Scientist: How does an antibody grip a site where greasy side chains sit among lysines, across helices and loops? The target is allophanate hydrolase subunit 1 from Neobacillus bataviensis, possibly just one domain of it.

Target sequence: MTMIEIKSLGDVAIQVSFGNQINEEIQREIQRFITGLKKAKIKGIIEWVPAYCTVVIYYQPEVISYHVLEKILKSNLFCR

Starting antibody Fv, numbered sequentially along each chain: VH: DVQLQESGPSLVKPSQTLSLTCSVTGDSITSDSWSWIRKFPGNRLEYMGYVDSDGDTGYNPSLKSRISITRDTSKNQYYLDLNSVTTEDTATYYCANGDLTYWGQGTLVTVSA VL: DIVLTQSPATLSVTPGNSVSLSCRASQSVYRLLHWYQQKSHESPRLLIKYVSKSMSGIPSRFSGSGSGTDFTLSINSVETEDFGMYFCQQSLDDIYTFGGGTKLEIK

Modelled complex:
């Protein structure tokens, strides 16, 4: 099981890391995560930028705090 | 496997402070957040507050300044103090971890003259 | 405050039949909605976390669905050990709130 890490990236972004190596399992996890983001319609998210092993999410701190956004993102990762 | 056990008085007089202890075994209390919840007669649950892994607290606004949650990491225990109780504070009190996966058995506290 | 409204307050069911319990939130809680069972003289038991993730040891007849403000706990083919209270709980705020509960009882 891949250990997923969430951390702040400056004042206005969150980075979700799915691993440190490119593989098909990670890409499938990223696609599932992005599908979940589209469904959740989280108030305060501006955009997300997927990469090989990460998704960076840009948000408005005045609308949603890092702490609250982190909780929502973790709940999305448990969605099947 | 984490186990929690509430202890304290079962009867408290109005205007006094209700003080309860939660003893935690199977994990260090510095590894998680820890909660107090109560259930009133009539099956209403109320989340009272927490102490997190850094020792910071958060309290239900309905309890205002009456509530205090503290911990003693050397005893692996955390505590509830609820000041100036009334009969409306009669409830079963539960301790639980931060995400409410593990619960104590609960202890009934009656507030009566 | 995020208010969770459960309905119905009481649900009488003949064992073997299926039921659905409703939880409605006063604002979106996204997927930060959890279900608990509490039987007489027991502590609450976490059944389902994050809307639909069944906890280990929970019978497969329990399932959850929904998102945002409308959530459902389904119990297929109710068994006699299933009666008791059911609560929903939101974790969007650090100070959690619970629904008022649904009492599941044998008809």

Colleague: Every structure and binding outcome here is computed rather than measured. Initially, the light chain makes the contacts. Its Tyr30 rests against target Ile42 and Ile72, and its Leu32 against target Lys71, Ile72 and Ser75. Light-chain Arg31, Tyr50 and Lys53 reach the target's Phe78–Cys79 stretch, while CDR-L3 engages target His67, Lys71 and Ile72.

Scientist: Suppose light-chain Y30W and R31L are present. Does the antibody become a poorer binder?

Colleague: Yes, a far poorer one in prediction. In CDR-L1, a larger ring replaces the tyrosine on target Ile42 and Ile72, and leucine replaces the arginine against target Cys79. No reliable pose emerges, so the new contacts are unknown. The starting design remains our reference, the best so far.

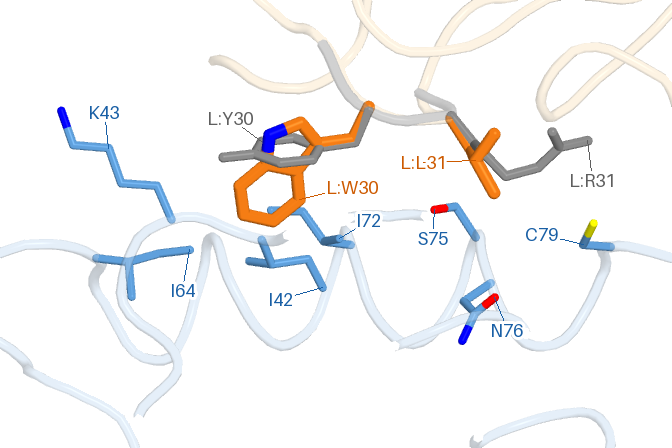
Light-chain Y30W and R31L are overlaid on the earlier pose near target Ile42, Ile72 and Cys79, with old side chains gray, new ones orange and target residues blue. Throughout, dashed lines are the polar contacts of just the one model drawn; only those that persist from model to model count as bonds in the text.

Scientist: Is binding increased, decreased or unchanged by light-chain L32D and D94S?

Colleague: Sharply decreased, as modelled, with no dependable pose. Aspartate brings charge where leucine meets target Ile72, and serine cannot keep light-chain Asp94's salt bridge to target Lys71. Either could be costly.

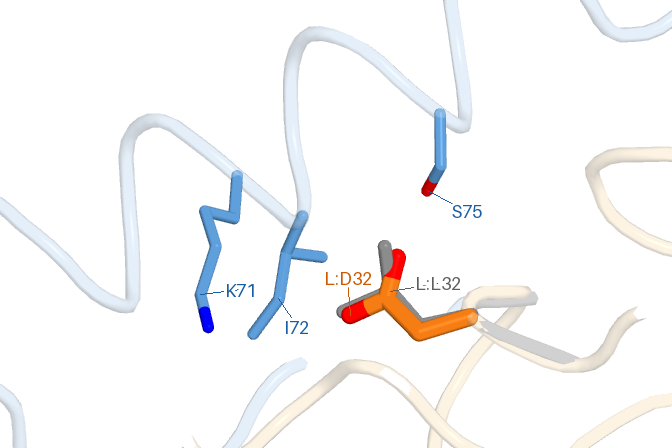
Light-chain L32D is overlaid on the earlier pose beside target Lys71, Ile72 and Ser75.

Scientist: Are light-chain Y30M and L32M favourable?

Colleague: No, they are predicted to be strongly unfavourable, and the placement becomes uncertain. Both original residues touch target Ile72. Methionine is hydrophobic but flexible, which suggests that this patch needs shape as well as greasiness.

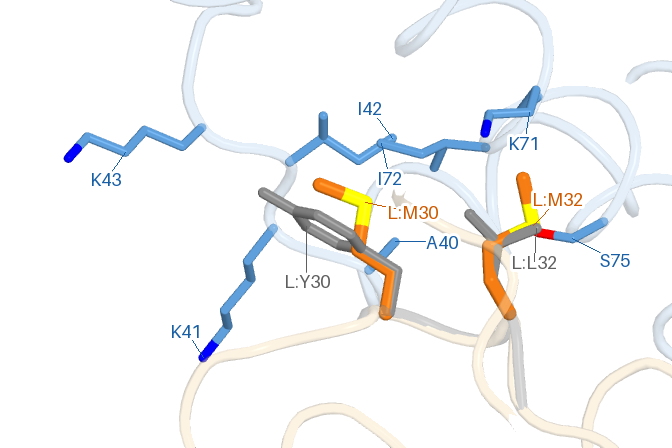
Light-chain Y30M and L32M are overlaid near target Ile42, Lys71 and Ile72.

Scientist: With light-chain Y30K and Y50I, would it bind more poorly?

Colleague: Yes, much more poorly in the prediction, which finds no convincing pose. Two rings disappear, one from target Ile42 and Ile72, the other from target Ser75 and Phe78. Lysine's charge may also suit the isoleucines badly.

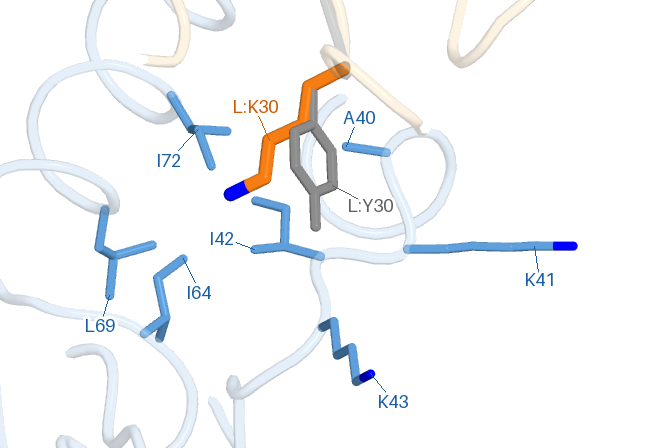
Light-chain Y30K is overlaid near target Ile42, Lys43 and Ile72.

Scientist: How would you classify light-chain Y30P with D94S?

Colleague: Predicted binding is greatly decreased. The design gives up both the ring on the target isoleucines and the salt bridge to target Lys71. Proline might also distort CDR-L1, though there is no trustworthy pose to check.

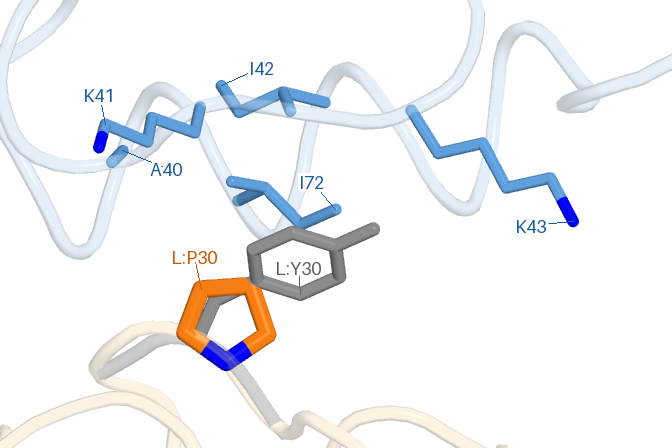
Light-chain Y30P is overlaid near target Ile42 and Ile72.

Scientist: Do light-chain K53T and D94P help?

Colleague: No, the computed effect is very unfavourable, leaving the complex unresolved. Threonine shortens the side chain lying against target Phe78. Proline removes the carboxylate that serves target His67 and Lys71, and may constrain CDR-L3. The reference is still the starting design.

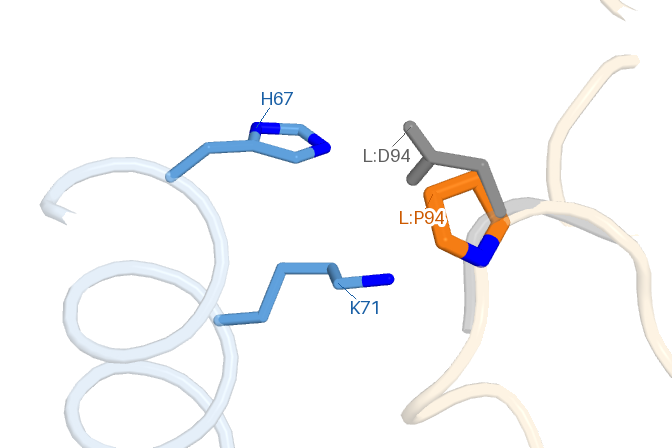
Light-chain D94P is overlaid beside target His67 and Lys71.

Scientist: Suppose heavy-chain D32R and S53P are present. Is it a poorer binder?

Colleague: No, a better one by prediction, and this becomes the reference. Neither position, in CDR-H1 and CDR-H2 respectively, touches the target consistently before or after, so their contacts do not explain the gain.

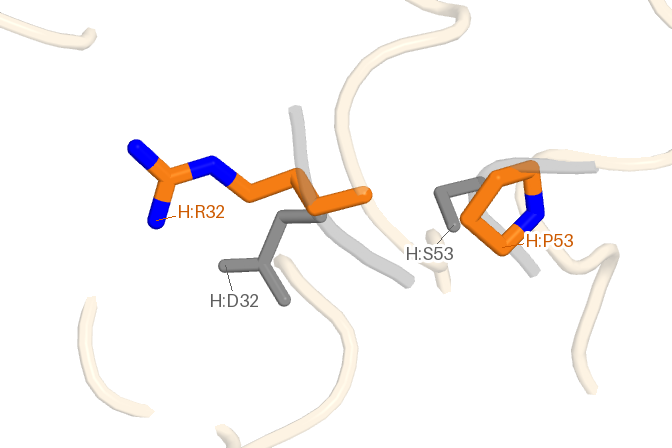
Heavy-chain D32R and S53P are shown, with no target residue close enough to draw.

Scientist: Does heavy-chain D52N increase binding, decrease it or leave it unchanged?

Colleague: Expected binding is about unchanged. The edit removes a negative charge from CDR-H2, but neither acid nor amide holds a target contact. It is not carried forward.

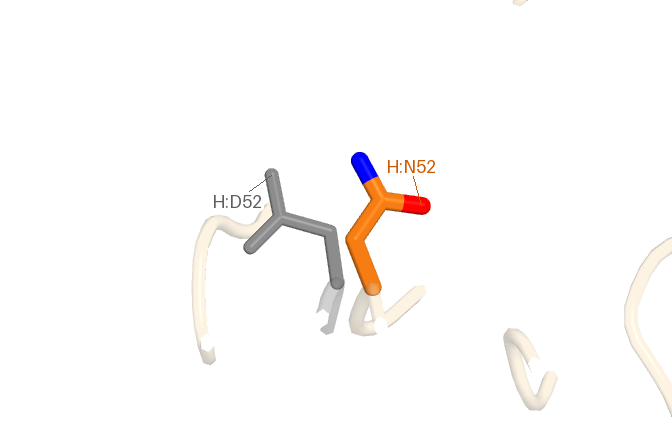
Heavy-chain D52N is shown, with no target residue in drawing range.

Scientist: Is light-chain S52V with K53L a favourable change?

Colleague: It is roughly neutral in the model. In CDR-L2, serine only grazes target Arg80, whereas valine settles against target Cys79. Leucine, like the reference's lysine, just brushes target Phe78. Light-chain Asp93 loses a backbone hydrogen bond to target Lys71, perhaps offsetting the new packing. The reference stays.

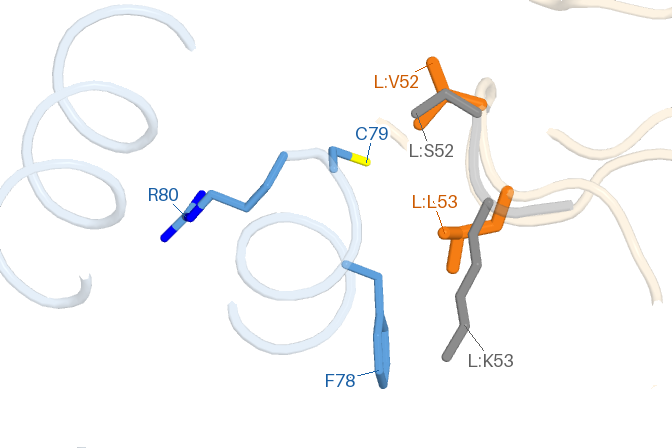
Light-chain S52V and K53L appear with target Phe78, Cys79 and Arg80.

Scientist: Would light-chain L32I and Y50V make a poorer binder?

Colleague: Yes, a poorer one, as predicted. Isoleucine keeps target Lys71 and Ile72 but loses Ser75, while valine keeps target Ser75 but loses Phe78. The light-chain Asp93 bond goes too. Light-chain Tyr30 gains a hydrogen bond to the target's Lys43 backbone, and light-chain Leu92 reaches target Val68, apparently without making up the difference.

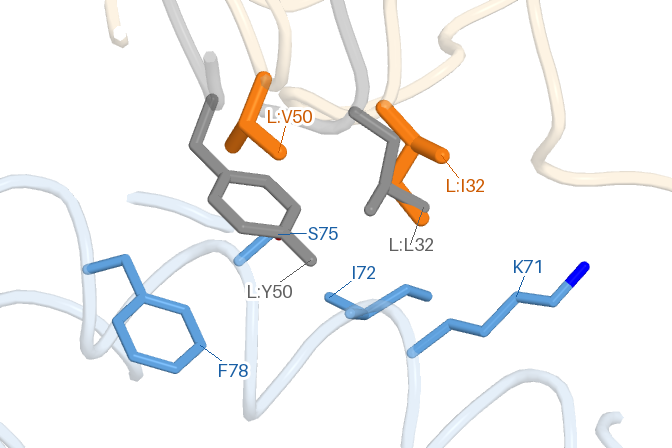
Light-chain L32I and Y50V appear with target Lys71, Ile72, Ser75 and Phe78.

Scientist: Classify the effect of light-chain Y30F and L32N.

Colleague: Modelled binding is greatly decreased, with no credible pose. Phenylalanine drops only a hydroxyl, while asparagine puts a polar amide where leucine meets target Ile72. The latter looks more disruptive chemically, but the pair cannot be separated.

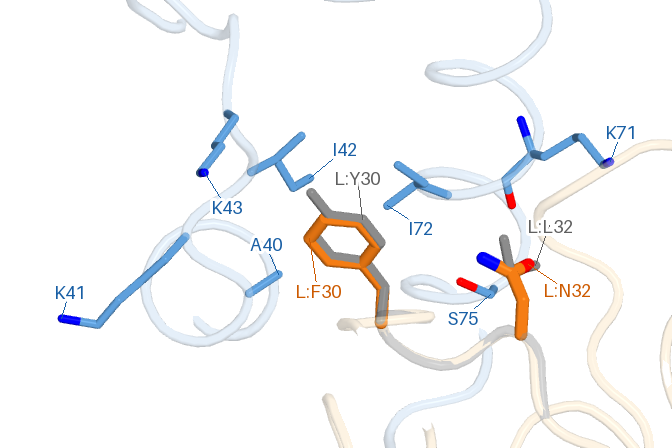
Light-chain Y30F and L32N are overlaid near target Ile42, Ile72 and Ser75.

Scientist: Is light-chain V51A favourable?

Colleague: Yes, it is predicted favourable and joins the reference. Neither valine nor alanine has a lasting target contact, but the nearby light-chain Tyr50 and Lys53 both gain packing against target Cys79. The smaller side chain probably lets CDR-L2 settle closer.

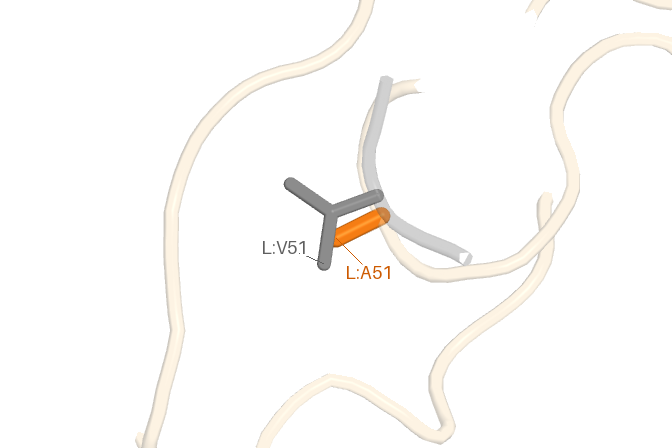
Light-chain V51A is shown, with no target residue near enough to draw.

Scientist: Suppose light-chain R31E and L92N are added. Does binding suffer?

Colleague: Yes, severely in prediction, and no clear pose remains. Glutamate reverses the charge beside target Cys79. Asparagine could in principle keep light-chain Leu92's backbone hydrogen bond to target Lys71, but seems a poor substitute against target Ile72.

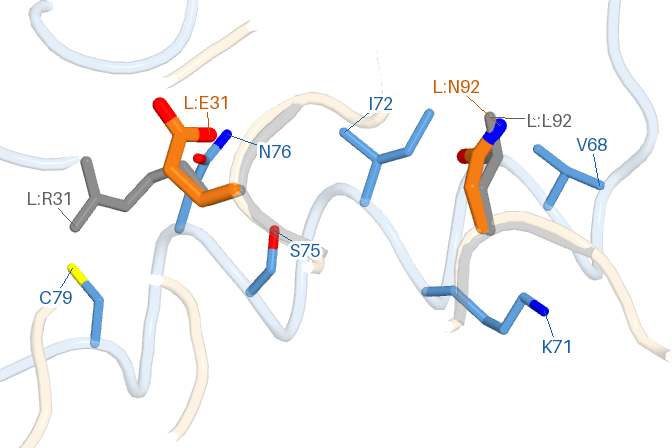
Light-chain R31E and L92N are overlaid near target Lys71, Ile72 and Cys79.

Scientist: Which way does binding move with heavy-chain D52N and D54K?

Colleague: Computed binding is increased, and both edits enter the reference. Neither position has a stable target contact before or after, so the cause is unclear, though CDR-H2 becomes more positive. D52N alone is neutral in an earlier background, which points tentatively to D54K or the combination.

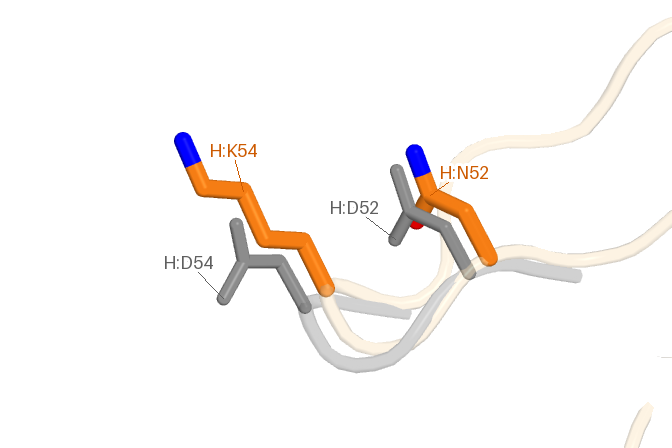
Heavy-chain D52N and D54K are shown, with no target residue in drawing range.

Scientist: Do light-chain L32S and S91Y favour binding?

Colleague: No, they are modelled as strongly unfavourable, without a reliable pose. Serine offers target Ile72 much less surface than leucine. Tyrosine may crowd the spot where light-chain Ser91's backbone bonds to target Lys71.

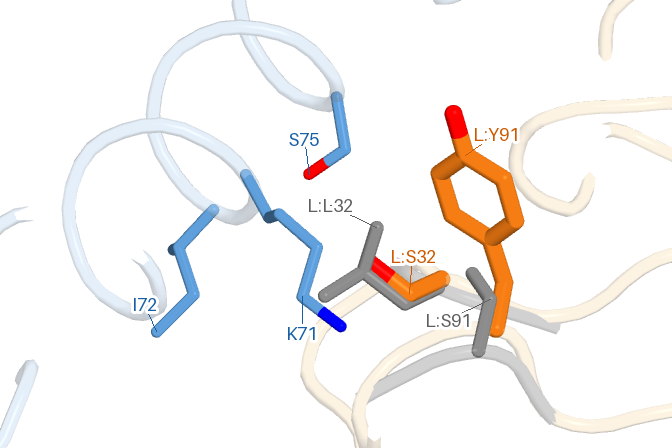
Light-chain S91Y and L32S are overlaid beside target Lys71, Ile72 and Ser75.

Scientist: With light-chain Y30F and L32E, is it a poorer binder?

Colleague: Yes, a far poorer one by prediction, and its placement is uncertain. Glutamate might seem a partner for target Lys71, but the leucine it replaces also covers target Ile72. Nonpolar packing plausibly matters more here, although the lost tyrosine hydroxyl could contribute.

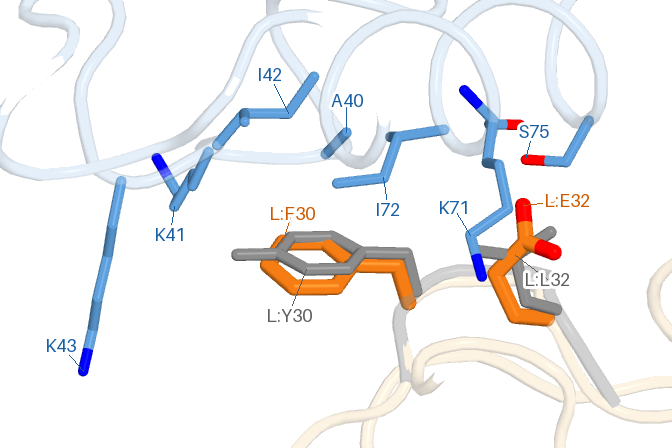
Light-chain Y30F and L32E are overlaid near target Ile42, Lys71 and Ile72.

Scientist: Classify heavy-chain N52D together with light-chain K53Q.

Colleague: Predicted binding is sharply decreased. The heavy-chain position makes no steady contact either way. In the reference, light-chain Lys53 lies against target Cys79 and Arg80 and shares a backbone-to-backbone hydrogen bond with that cysteine, whereas glutamine merely skims target Phe78. Light-chain Tyr50 and Ser52 also lose target Cys79, and light-chain Asp94 loses its packing on target His67. This suggests that CDR-L2 loosens, though neither edit is isolated.

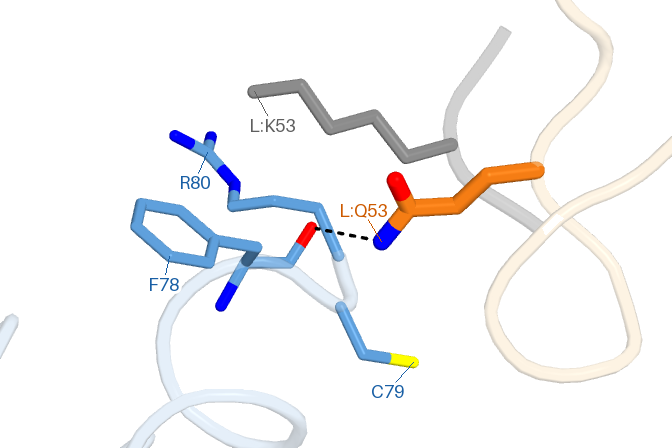
Light-chain K53Q appears with target Phe78, Cys79 and Arg80.

Scientist: Which design is best overall?

Colleague: The one carrying heavy-chain D32R, D52N, S53P and D54K with light-chain V51A. Its predicted binding is far better than the starting design's, with moderate confidence in the interface.

Its sequence: VH: DVQLQESGPSLVKPSQTLSLTCSVTGDSITSRSWSWIRKFPGNRLEYMGYVNPKGDTGYNPSLKSRISITRDTSKNQYYLDLNSVTTEDTATYYCANGDLTYWGQGTLVTVSA VL: DIVLTQSPATLSVTPGNSVSLSCRASQSVYRLLHWYQQKSHESPRLLIKYASKSMSGIPSRFSGSGSGTDFTLSINSVETEDFGMYFCQQSLDDIYTFGGGTKLEIK

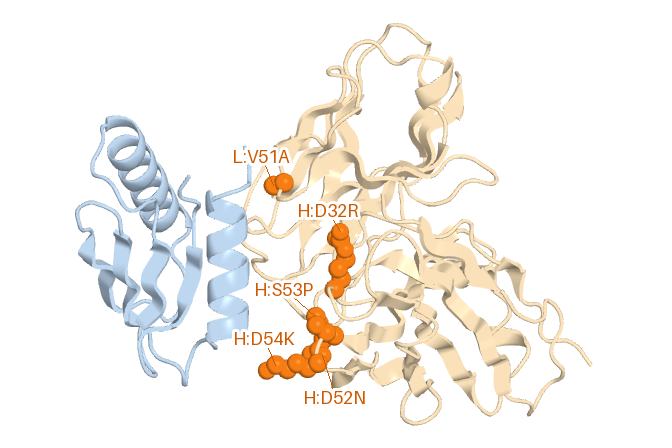
The whole final complex shows the target in pale blue and the binder in pale orange, with side chains that differ from the start as orange spheres.

Scientist: What does this target want from a binder?

Colleague: The predictions favour keeping the light-chain contact residues. Its Tyr30, Leu32 and Leu92 supply an aromatic ring and nonpolar packing around target Ile42 and Ile72. Target Lys71 takes backbone hydrogen bonds from light-chain Ser91 and Leu92 and a salt bridge from light-chain Asp94, which also bonds to target His67. Along the target's Phe78–Arg80 loop, the favoured light-chain residues are aromatic Tyr50, hydrogen-bonding Ser52 and the long side chains of Arg31 and Lys53.

They disfavour designs with polar replacements for light-chain Leu32, or without those tyrosines or the Asp94 carboxylate, although paired edits leave individual blame uncertain. The predicted gains come from outside the direct contacts: a small residue at light-chain position 51, and more positive heavy-chain loops together with proline at heavy-chain position 53.